# Varying an antibody Fv against a winged helix-turn-helix regulator

An arginine on a target helix lies at the centre of this site, where all three heavy-chain CDR loops meet it. The target is a winged helix-turn-helix transcriptional regulator from Thermoplasmata. All structures and outcomes here are computed, not measured.

Target sequence: MKEDNFVEKLQEEIEVMERHLKMLTIIRKEGPIGIIKLSEITGFPAHKVRYSLRILESSGLIRPSVNGAVVTEKTEEFINQFRNILNKLVERLQNLEKSLLPR

Starting Fv: VH: QVQLVQSGAEVKKPGASVKVSCKGSGYNFAESAIHWVRQAPGQRLEWIGEIDILDGYKKYNQKFKGRVTLTVDISASTAYMELSSLRSEDTAVYYCARDPSYITGEIWGQGTLVTVSS VL: DVVMTQSPLSLPVTPGEPASISCRSSQSLRKIGGNSRLNWYLQKPGQSPQLLIYGVSNRYSGVPDRFSGSGSGTDFTLKISRVEAEDVGVYYCMQDFQSPYTFGQGTKVEIK

Here is the predicted structure of the unmutated complex.
């Protein structure tokens, strides 16, 4: 029985985000690519791969094709924007640790 | 050509079970998920559940959990839906529908009429 | 469960004229910053449903460009810019954002 802890929730969200990004980077390099191959490369079960692809398509970052998923023109812009956001979040988390947590 | 071909119509008595088959062709069957949807006469479409063919992962509409079982035979490229403890309100056309990646109901089977009558 | 509500439920049309179908969800069909998960299907008389639009606005392969979808969050619209006789049937919206996936009541489009 898992406790309703906001830190654990954050960790779960980060893990899901990591899976989505892993799929996106593989599709960017290897696309067109299908669910079977993505599952083989990543080790994730097919249903988790399928969920990640739904999220990526819903974000406009991939689209279907006859030979599998391909990235869209929005993907490069997203990666750059996300890198910037991620760098800022890392800095904020470091500051949170230094300034708000007791020794 | 991508096709889903379902088993033929069934007439059942209340309390019985029915098992509908859905055979896929023209694509790599294991790449897809299969959704099951029913339509009672004059009613809206109702989602029953889905099965991810490759890993066997299932989701059920809670309304049917306990009475519905989704299975696959990958070697036969066939998905099955079994509905138990049938009631007259289960009379409907039952459809299978392909989800090749992240598109629910991309291609649909022809439907299987299941009639439950005493 | 997410309730999907279509309007109108019956839509008599004259061929060559535009048609518009509304679909409203009882809750948002998207995560913050994401696109909505809303699909449109046409069930022609005596046939299985067929996919028209997925992900709000993406036309499925082979679907004529007279069909277009729009909307976000909870309010969605399917438009047919110029109705043809072959477009008659029942149109369903469906959300595949949250299990159980749910359909609208259907909008019956028919020639008047």
């Amino acid at each position: 029985m898992k406790e309703d802890n906001f830190v654990e929730k954050l960790q779960e969200e980060i893990e899901v985000m990591e899976r989505h990004l892993k799929m996106l980077t593989i599709i960017r390099k290897e696309g067109p690519i299908g669910i079977i191959k993505l599952s083989e490369i990543t080790g994730f079960p097919a249903h988790k791969v399928r969920y990640s692809l739904r999220i990526l398509e819903s974000s406009g970052l991939i689209r279907p094709s006859v030979n599998g998923a391909v990235v869209t023109e929005k993907t490069e812009e997203f990666i750059n924007q996300f890198r910037n956001i991620l760098n800022k979040l890392v800095e904020r988390l470091q500051n949170l640790e230094k300034s708000l947590l007791p020794r | 050509q991508v096709q889903l071909v379902q088993s033929g119509a069934e007439v059942k008595k209340p309390g019985a079970s029915v098992k509908v088959s859905c055979k896929g062709s023209g694509y790599n069957f294991a790449e897809s998920a299969i959704h099951w949807v029913r339509q009672a006469p004059g009613q809206r479409l109702e989602w029953i559940g889905e099965i991810d063919i490759l890993d066997g992962y299932k989701k059920y509409n809670q309304k049917f959990k306990g009475r519905v079982t989704l299975t696959v035979d990958i070697s036969a490229s066939t998905a099955y839906m079994e509905l138990s403890s049938l009631r007259s309100e289960d009379t409907a056309v039952y459809y299978c529908a392909r989800d090749p990646s992240y598109i629910t109901g991309e291609i649909w089977g022809q439907g299987t009429l299941v009639t439950v009558s005493s | 469960d997410v309730v999907m509500t279509q309007s109108p439920l019956s839509l008599p049309v004259t061929p060559g004229e535009p048609a518009s179908i509304s679909c409203r969800s009882s809750q948002s069909l998207r995560k913050i910053g994401g696109n909505s998960r809303l699909n449109w299907y046409l069930q022609k008389p005596g046939q299985s449903p067929q996919l028209l639009i997925y992900g709000v606005s993406n036309r499925y392969s082979g679907v004529p460009d007279r069909f277009s979808g729009s909307g976000s969050g909870t309010d969605f619209t399917l438009k047919i810019s110029r109705v043809e006789a072959e477009d008659v049937g029942v149109y369903y919206c469906m959300q595949d954002f949250q299990s159980p996936y749910t359909f609208g009541q259907g909008t019956k489009v028919e020639i008047k």

Numbering is sequential along each chain, and binder residues are marked heavy or light. Initially, CDR-H2 covers target A46 and H47 beside the arginine, R50, while CDR-H3 reaches target L53, I62 and P64. The light chain faces target R54, E57 and S58. Each step is compared with the parent sequence, the best design so far.

## Step 1: heavy D52E

Heavy D52E ranks higher and is carried forward. Like the aspartate, the glutamate rests against target A46 and H47 and forms a salt bridge with R50. Heavy D99 now pairs with that arginine too, so the extra methylene may let both acids share it.

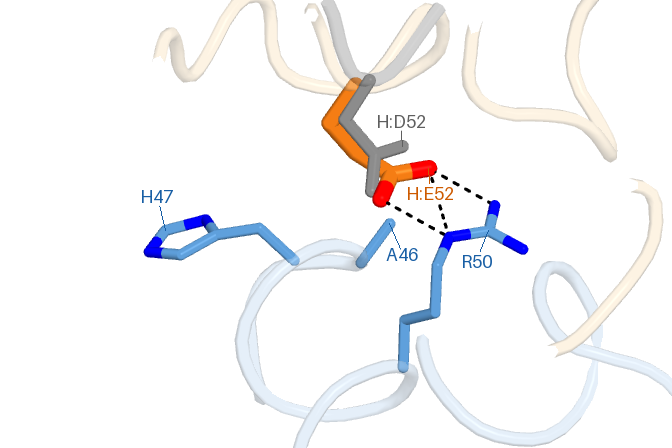
Heavy D52E with target A46, H47 and R50, showing the old side chain in gray, the new in orange and the target in blue. Each close-up shows one of several predicted models, with close polar atoms joined by dashes; the discussion ignores those that don't recur across predictions.

## Step 2: heavy E52W

Heavy E52W is a far poorer predicted binder. The variant cannot be placed reliably, so its contacts are unknown. Tryptophan removes the charge that paired with target R50 and is probably too bulky beside A46 and H47.

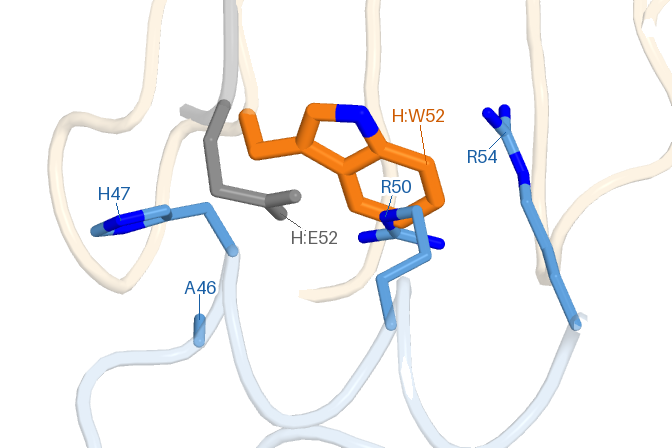
Heavy E52W laid onto the parent's pose, with target A46, H47, R50 and R54.

## Step 3: heavy Y102F

Heavy Y102F outperforms the parent sequence in silico and is kept. Losing the hydroxyl costs a hydrogen bond to the target R63 backbone, but the ring retains its neighbours and now also packs against target R63 and A69. This partly nonpolar patch seems to value a snug ring over that bond.

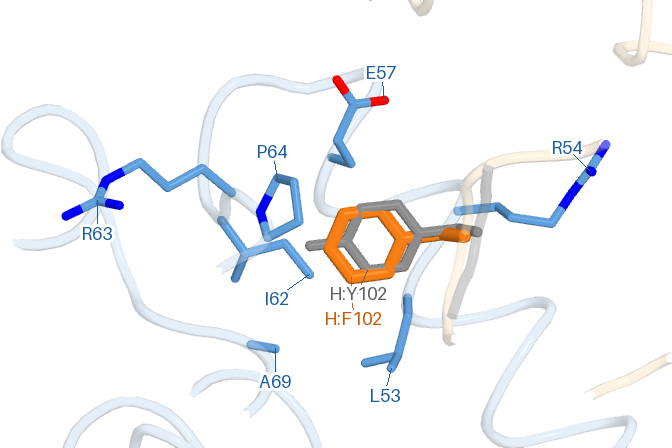
Heavy Y102F among target L53, R54, E57, I62, R63, P64 and A69.

## Step 4: heavy D99W

With heavy D99W, the Fv is predicted to bind more weakly. Aspartate held target R50 through a salt bridge and a backbone hydrogen bond, whereas tryptophan finds no lasting contact. Heavy E31 also loses target G34 and I35, and small gains elsewhere apparently fail to compensate.

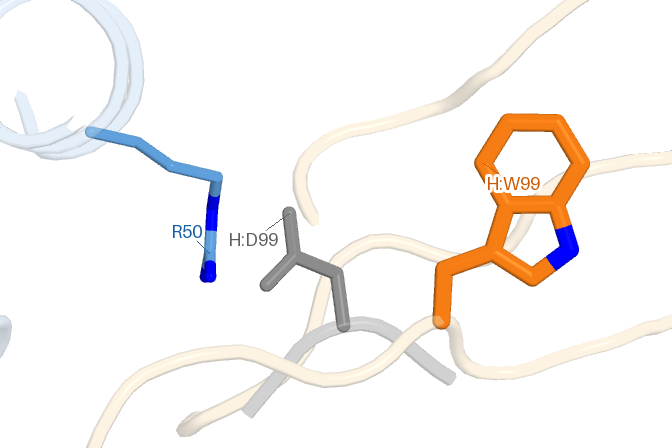
Heavy D99W beside target R50.

## Step 5: heavy D99Q

Heavy D99Q ranks lower. Glutamine is polar but neutral, and it only grazes target R50 and R54. Polarity alone appears unable to replace the salt bridge.

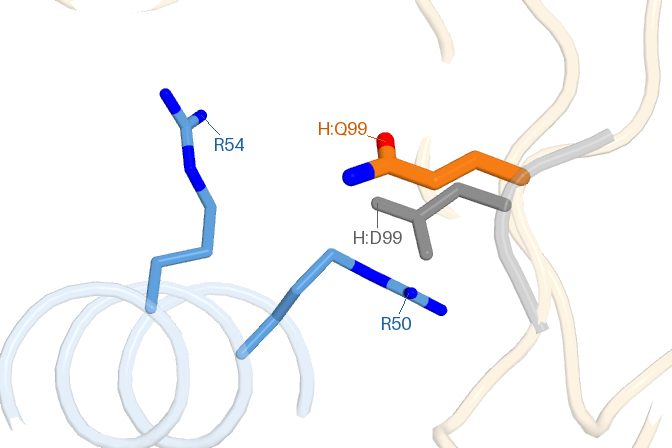
Heavy D99Q with target R50 and R54.

## Step 6: heavy D99A

Heavy D99A underperforms in silico. The backbone bond to target R50 survives, but the salt bridge goes, and heavy F102 loses target A69. Large, polar and small replacements all fall short, which points to the charge as what matters. The aspartate stays.

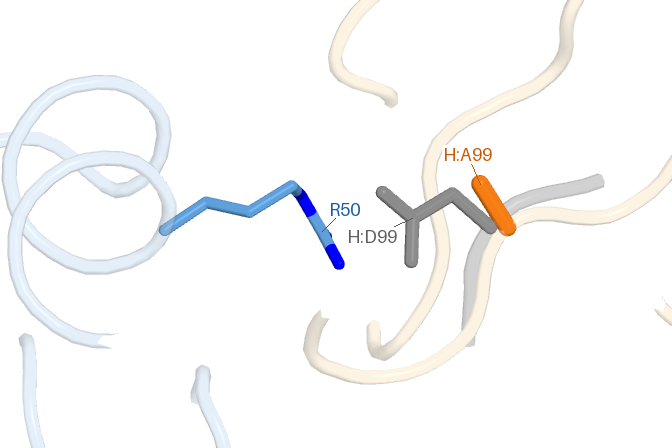
Heavy D99A beside target R50.

## Step 7: heavy S101L

Heavy S101L is predicted to bind more tightly and joins the parent sequence. Serine offered only a backbone hydrogen bond to target R50. Leucine keeps it and reaches target I35, L53, P64, G68 and A69, the last of which heavy F102 gives up. It probably fills nonpolar space that serine left empty.

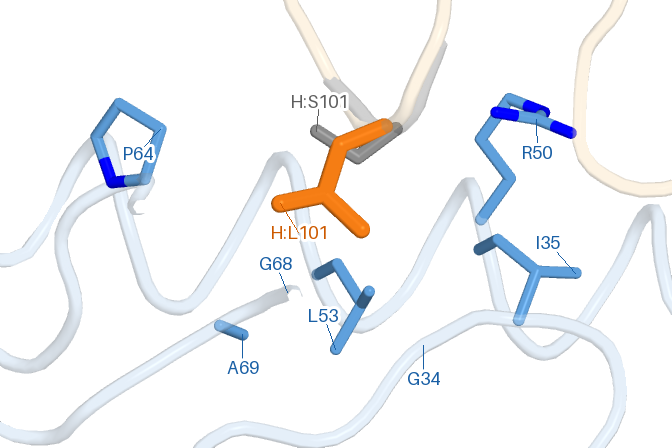
Heavy S101L with target I35, R50, L53, P64, G68 and A69.

## Step 8: heavy E31D

Heavy E31D gives a poorer predicted binder. Glutamate lay along target G34 to I36 and hydrogen-bonded to the I35 and I36 backbone. Aspartate holds only I36, and the backbone bond to target R50 also goes. With the charge unchanged, shorter reach is the likely cause.

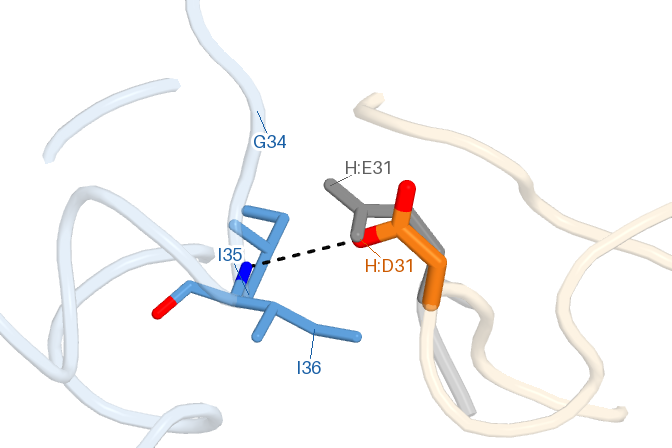
Heavy E31D with target G34, I35 and I36.

## Step 9: light Y101T

Light Y101T ranks about level with the parent sequence and is not kept. The tyrosine's hydrogen bond to target R54 disappears, as do the bonds from light D96 to that arginine. A new salt bridge from heavy E50 to target R54 may offset the losses.

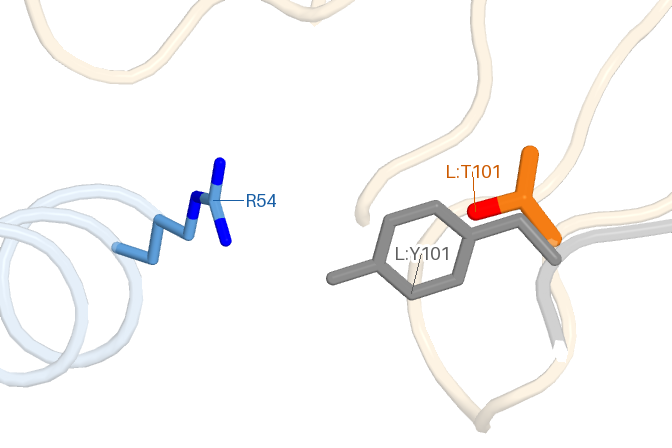
Light Y101T beside target R54.

## Step 10: heavy P100L and light Y54L

Together, heavy P100L and light Y54L leave predicted binding essentially unchanged, and neither is retained. The heavy leucine skims target R50 as proline did, while the light leucine loses the tyrosine's contact with target P64. Some heavy-chain packing on target I35 and L53 also goes, suggesting that these contacts are dispensable here.

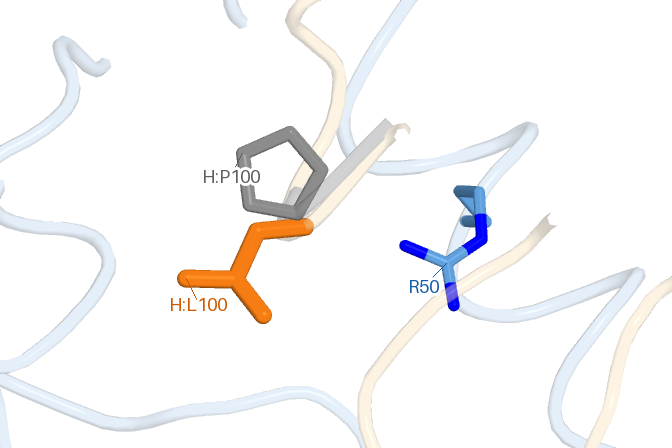
Heavy P100L beside target R50.

## Step 11: heavy Y57K

Heavy Y57K ranks far lower. Both side chains lie against target H47, so the contacts do not explain the drop. An aromatic ring may suit histidine better, or a positive charge may disturb this acidic loop.

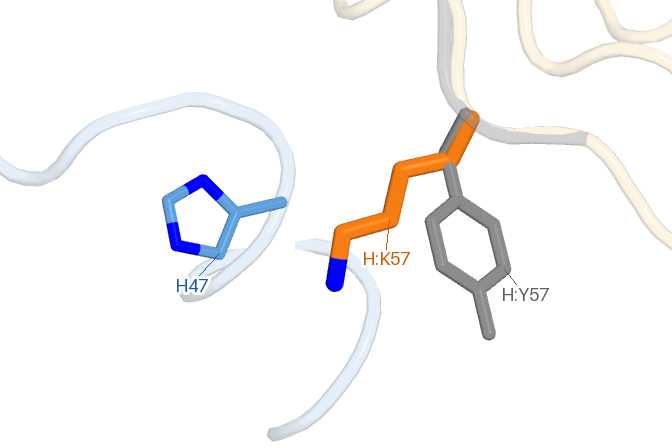
Heavy Y57K with target H47, the old binder laid onto the new pose.

## Step 12: heavy E52Y

Heavy E52Y is predicted to bind much more weakly. Tyrosine touches target R50 but forfeits the salt bridge and the contacts with A46 and H47. Heavy E31, A33 and D55 lose packing too. As with tryptophan, a bulky neutral ring seems a poor substitute for the acid.

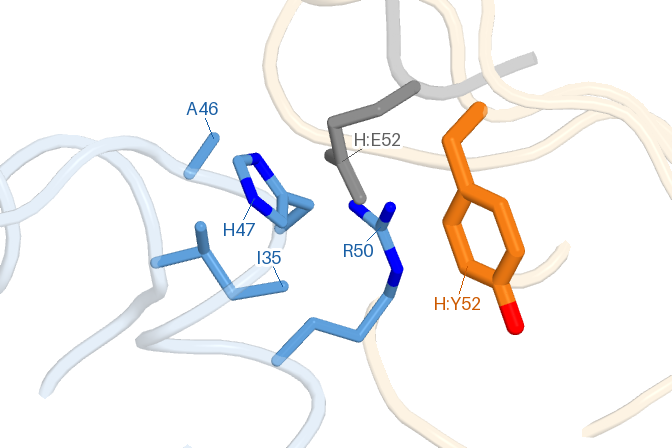
Heavy E52Y with target I35, A46, H47 and R50.

## Step 13: heavy D55S

Heavy D55S underperforms badly in silico, and its pose is uncertain. Aspartate hydrogen-bonded to the backbone of target A46 and H47 and to the histidine's side chain. These residues begin a helix, where exposed amides favor a negative charge, so serine probably cannot cap it as well.

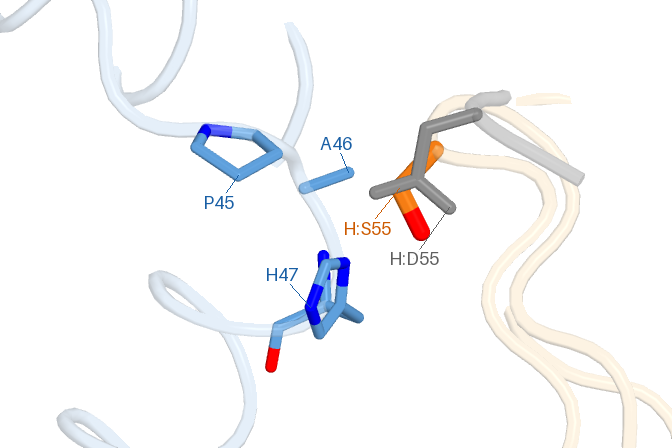
Heavy D55S laid onto the parent's pose, with target P45, A46 and H47.

## Step 14: heavy F102D and light K31F

Combining heavy F102D with light K31F yields a poorer predicted binder. The aspartate abandons most of the ring's packing and sits against target E57, a like charge. Light F31 settles on target I55, which lysine only brushed. The heavy substitution looks the likelier cause, though it is not tested alone.

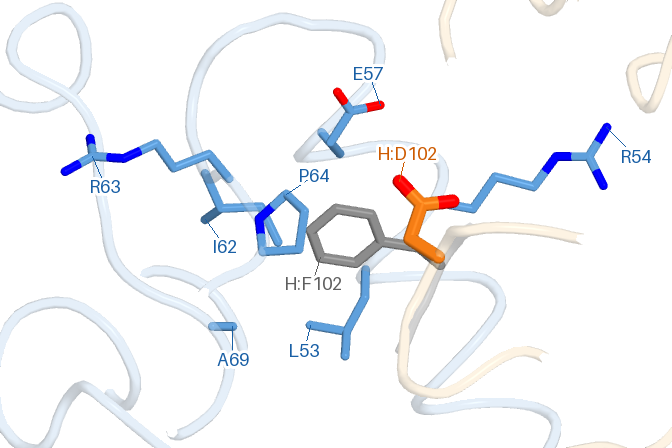
Heavy F102D with target L53, R54, E57, I62 and P64.

## Step 15: heavy P100F and light R37F

Heavy P100F with light R37F makes a better predicted binder, and both are carried forward. Heavy F100 gains a backbone hydrogen bond to target R50, which proline hardly contacted. Light F37 lies against target R54 and S58, giving up a salt bridge to E57 but removing a positive charge beside R54. Light N58 now hydrogen-bonds to target E57, while heavy L101 loses target I35 and L53. Relieved repulsion and the new bonds could each help, so neither substitution can take sole credit.

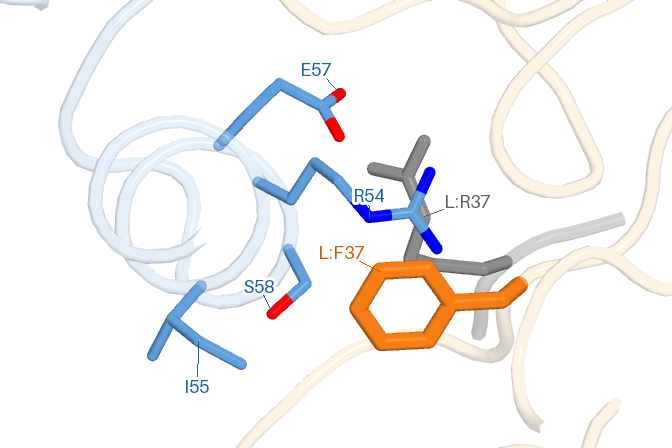
Light R37F with target R54, I55, E57 and S58.

## Step 16: heavy D55V and heavy L101S

Heavy D55V plus heavy L101S ranks far lower. No reliable pose emerges, but valine lacks the helix-capping carboxylate, and serine lacks the bulk that met target P64 and G68. Earlier steps suggest that both losses contribute.

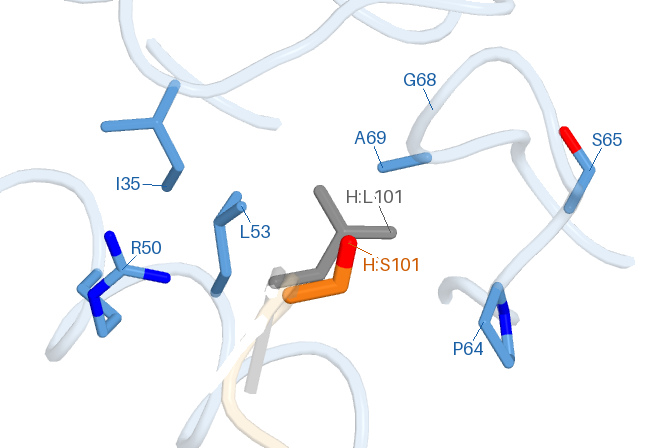
Heavy L101S laid onto the parent's pose, with target I35, R50, L53, P64 and G68.

## Step 17: light K31L

Light K31L performs about equally in silico, so lysine stays. Lysine rested on target I55, while leucine only brushes Y51 and I55. This contact seems to contribute little.

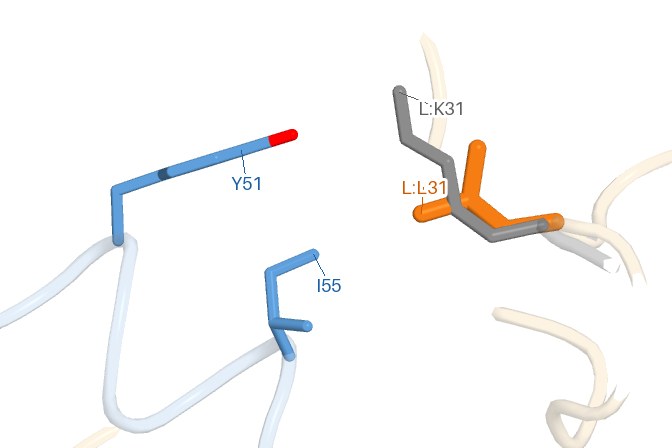
Light K31L with target Y51 and I55.

## Step 18: heavy F100Y and heavy L101H

Heavy F100Y with heavy L101H ranks about the same and is not adopted. Tyrosine loses the backbone bond to target R50. Histidine keeps its own and still meets target G68, though not P64. Renewed contacts of heavy E31 with target I35 and heavy F102 with target A69 may balance this.

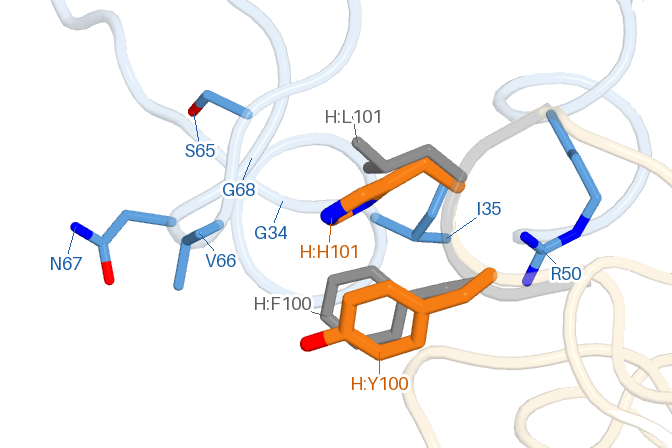
Heavy L101H and F100Y with target G34, I35, R50 and S65 to G68.

## The resulting design

The best design comes from step 15 and ranks far higher than the start. It carries heavy D52E, P100F, S101L and Y102F with light R37F, and its interface is modelled with confidence.

Final Fv: VH: QVQLVQSGAEVKKPGASVKVSCKGSGYNFAESAIHWVRQAPGQRLEWIGEIEILDGYKKYNQKFKGRVTLTVDISASTAYMELSSLRSEDTAVYYCARDFLFITGEIWGQGTLVTVSS VL: DVVMTQSPLSLPVTPGEPASISCRSSQSLRKIGGNSFLNWYLQKPGQSPQLLIYGVSNRYSGVPDRFSGSGSGTDFTLKISRVEAEDVGVYYCMQDFQSPYTFGQGTKVEIK

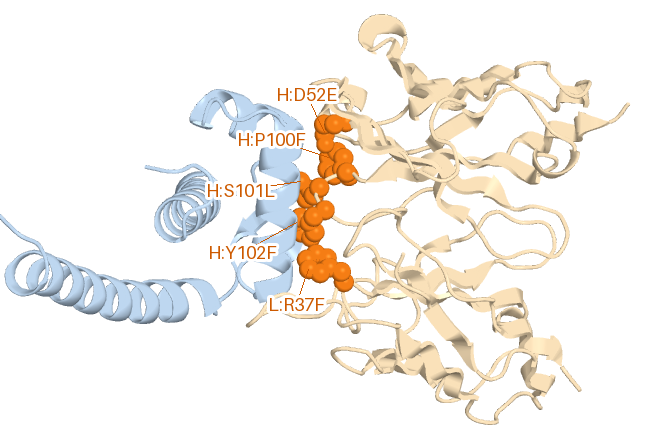
The final complex, with the target pale blue, the binder pale orange and side chains that differ from the start as orange spheres.

## What this target wants

The predictions favor acids around target R50: glutamate at heavy 52 and aspartate at heavy 99. They also favor aspartate at heavy 55 to cap the helix, tyrosine at heavy 57 against target H47, and glutamate at heavy 31 to reach the backbone of target I35 and I36.

Near target P64, they prefer phenylalanine at heavy 102 and a side chain larger than serine, such as leucine, at heavy 101. Phenylalanines at heavy 100 and light 37 are favored as a pair, while light 31, 54 and 101 appear more tolerant.

They disfavor aromatic rings at heavy 52, neutral residues at heavy 55 or 99, a shorter acid at heavy 31, lysine at heavy 57 and, probably, an acid at heavy 102 beside target E57.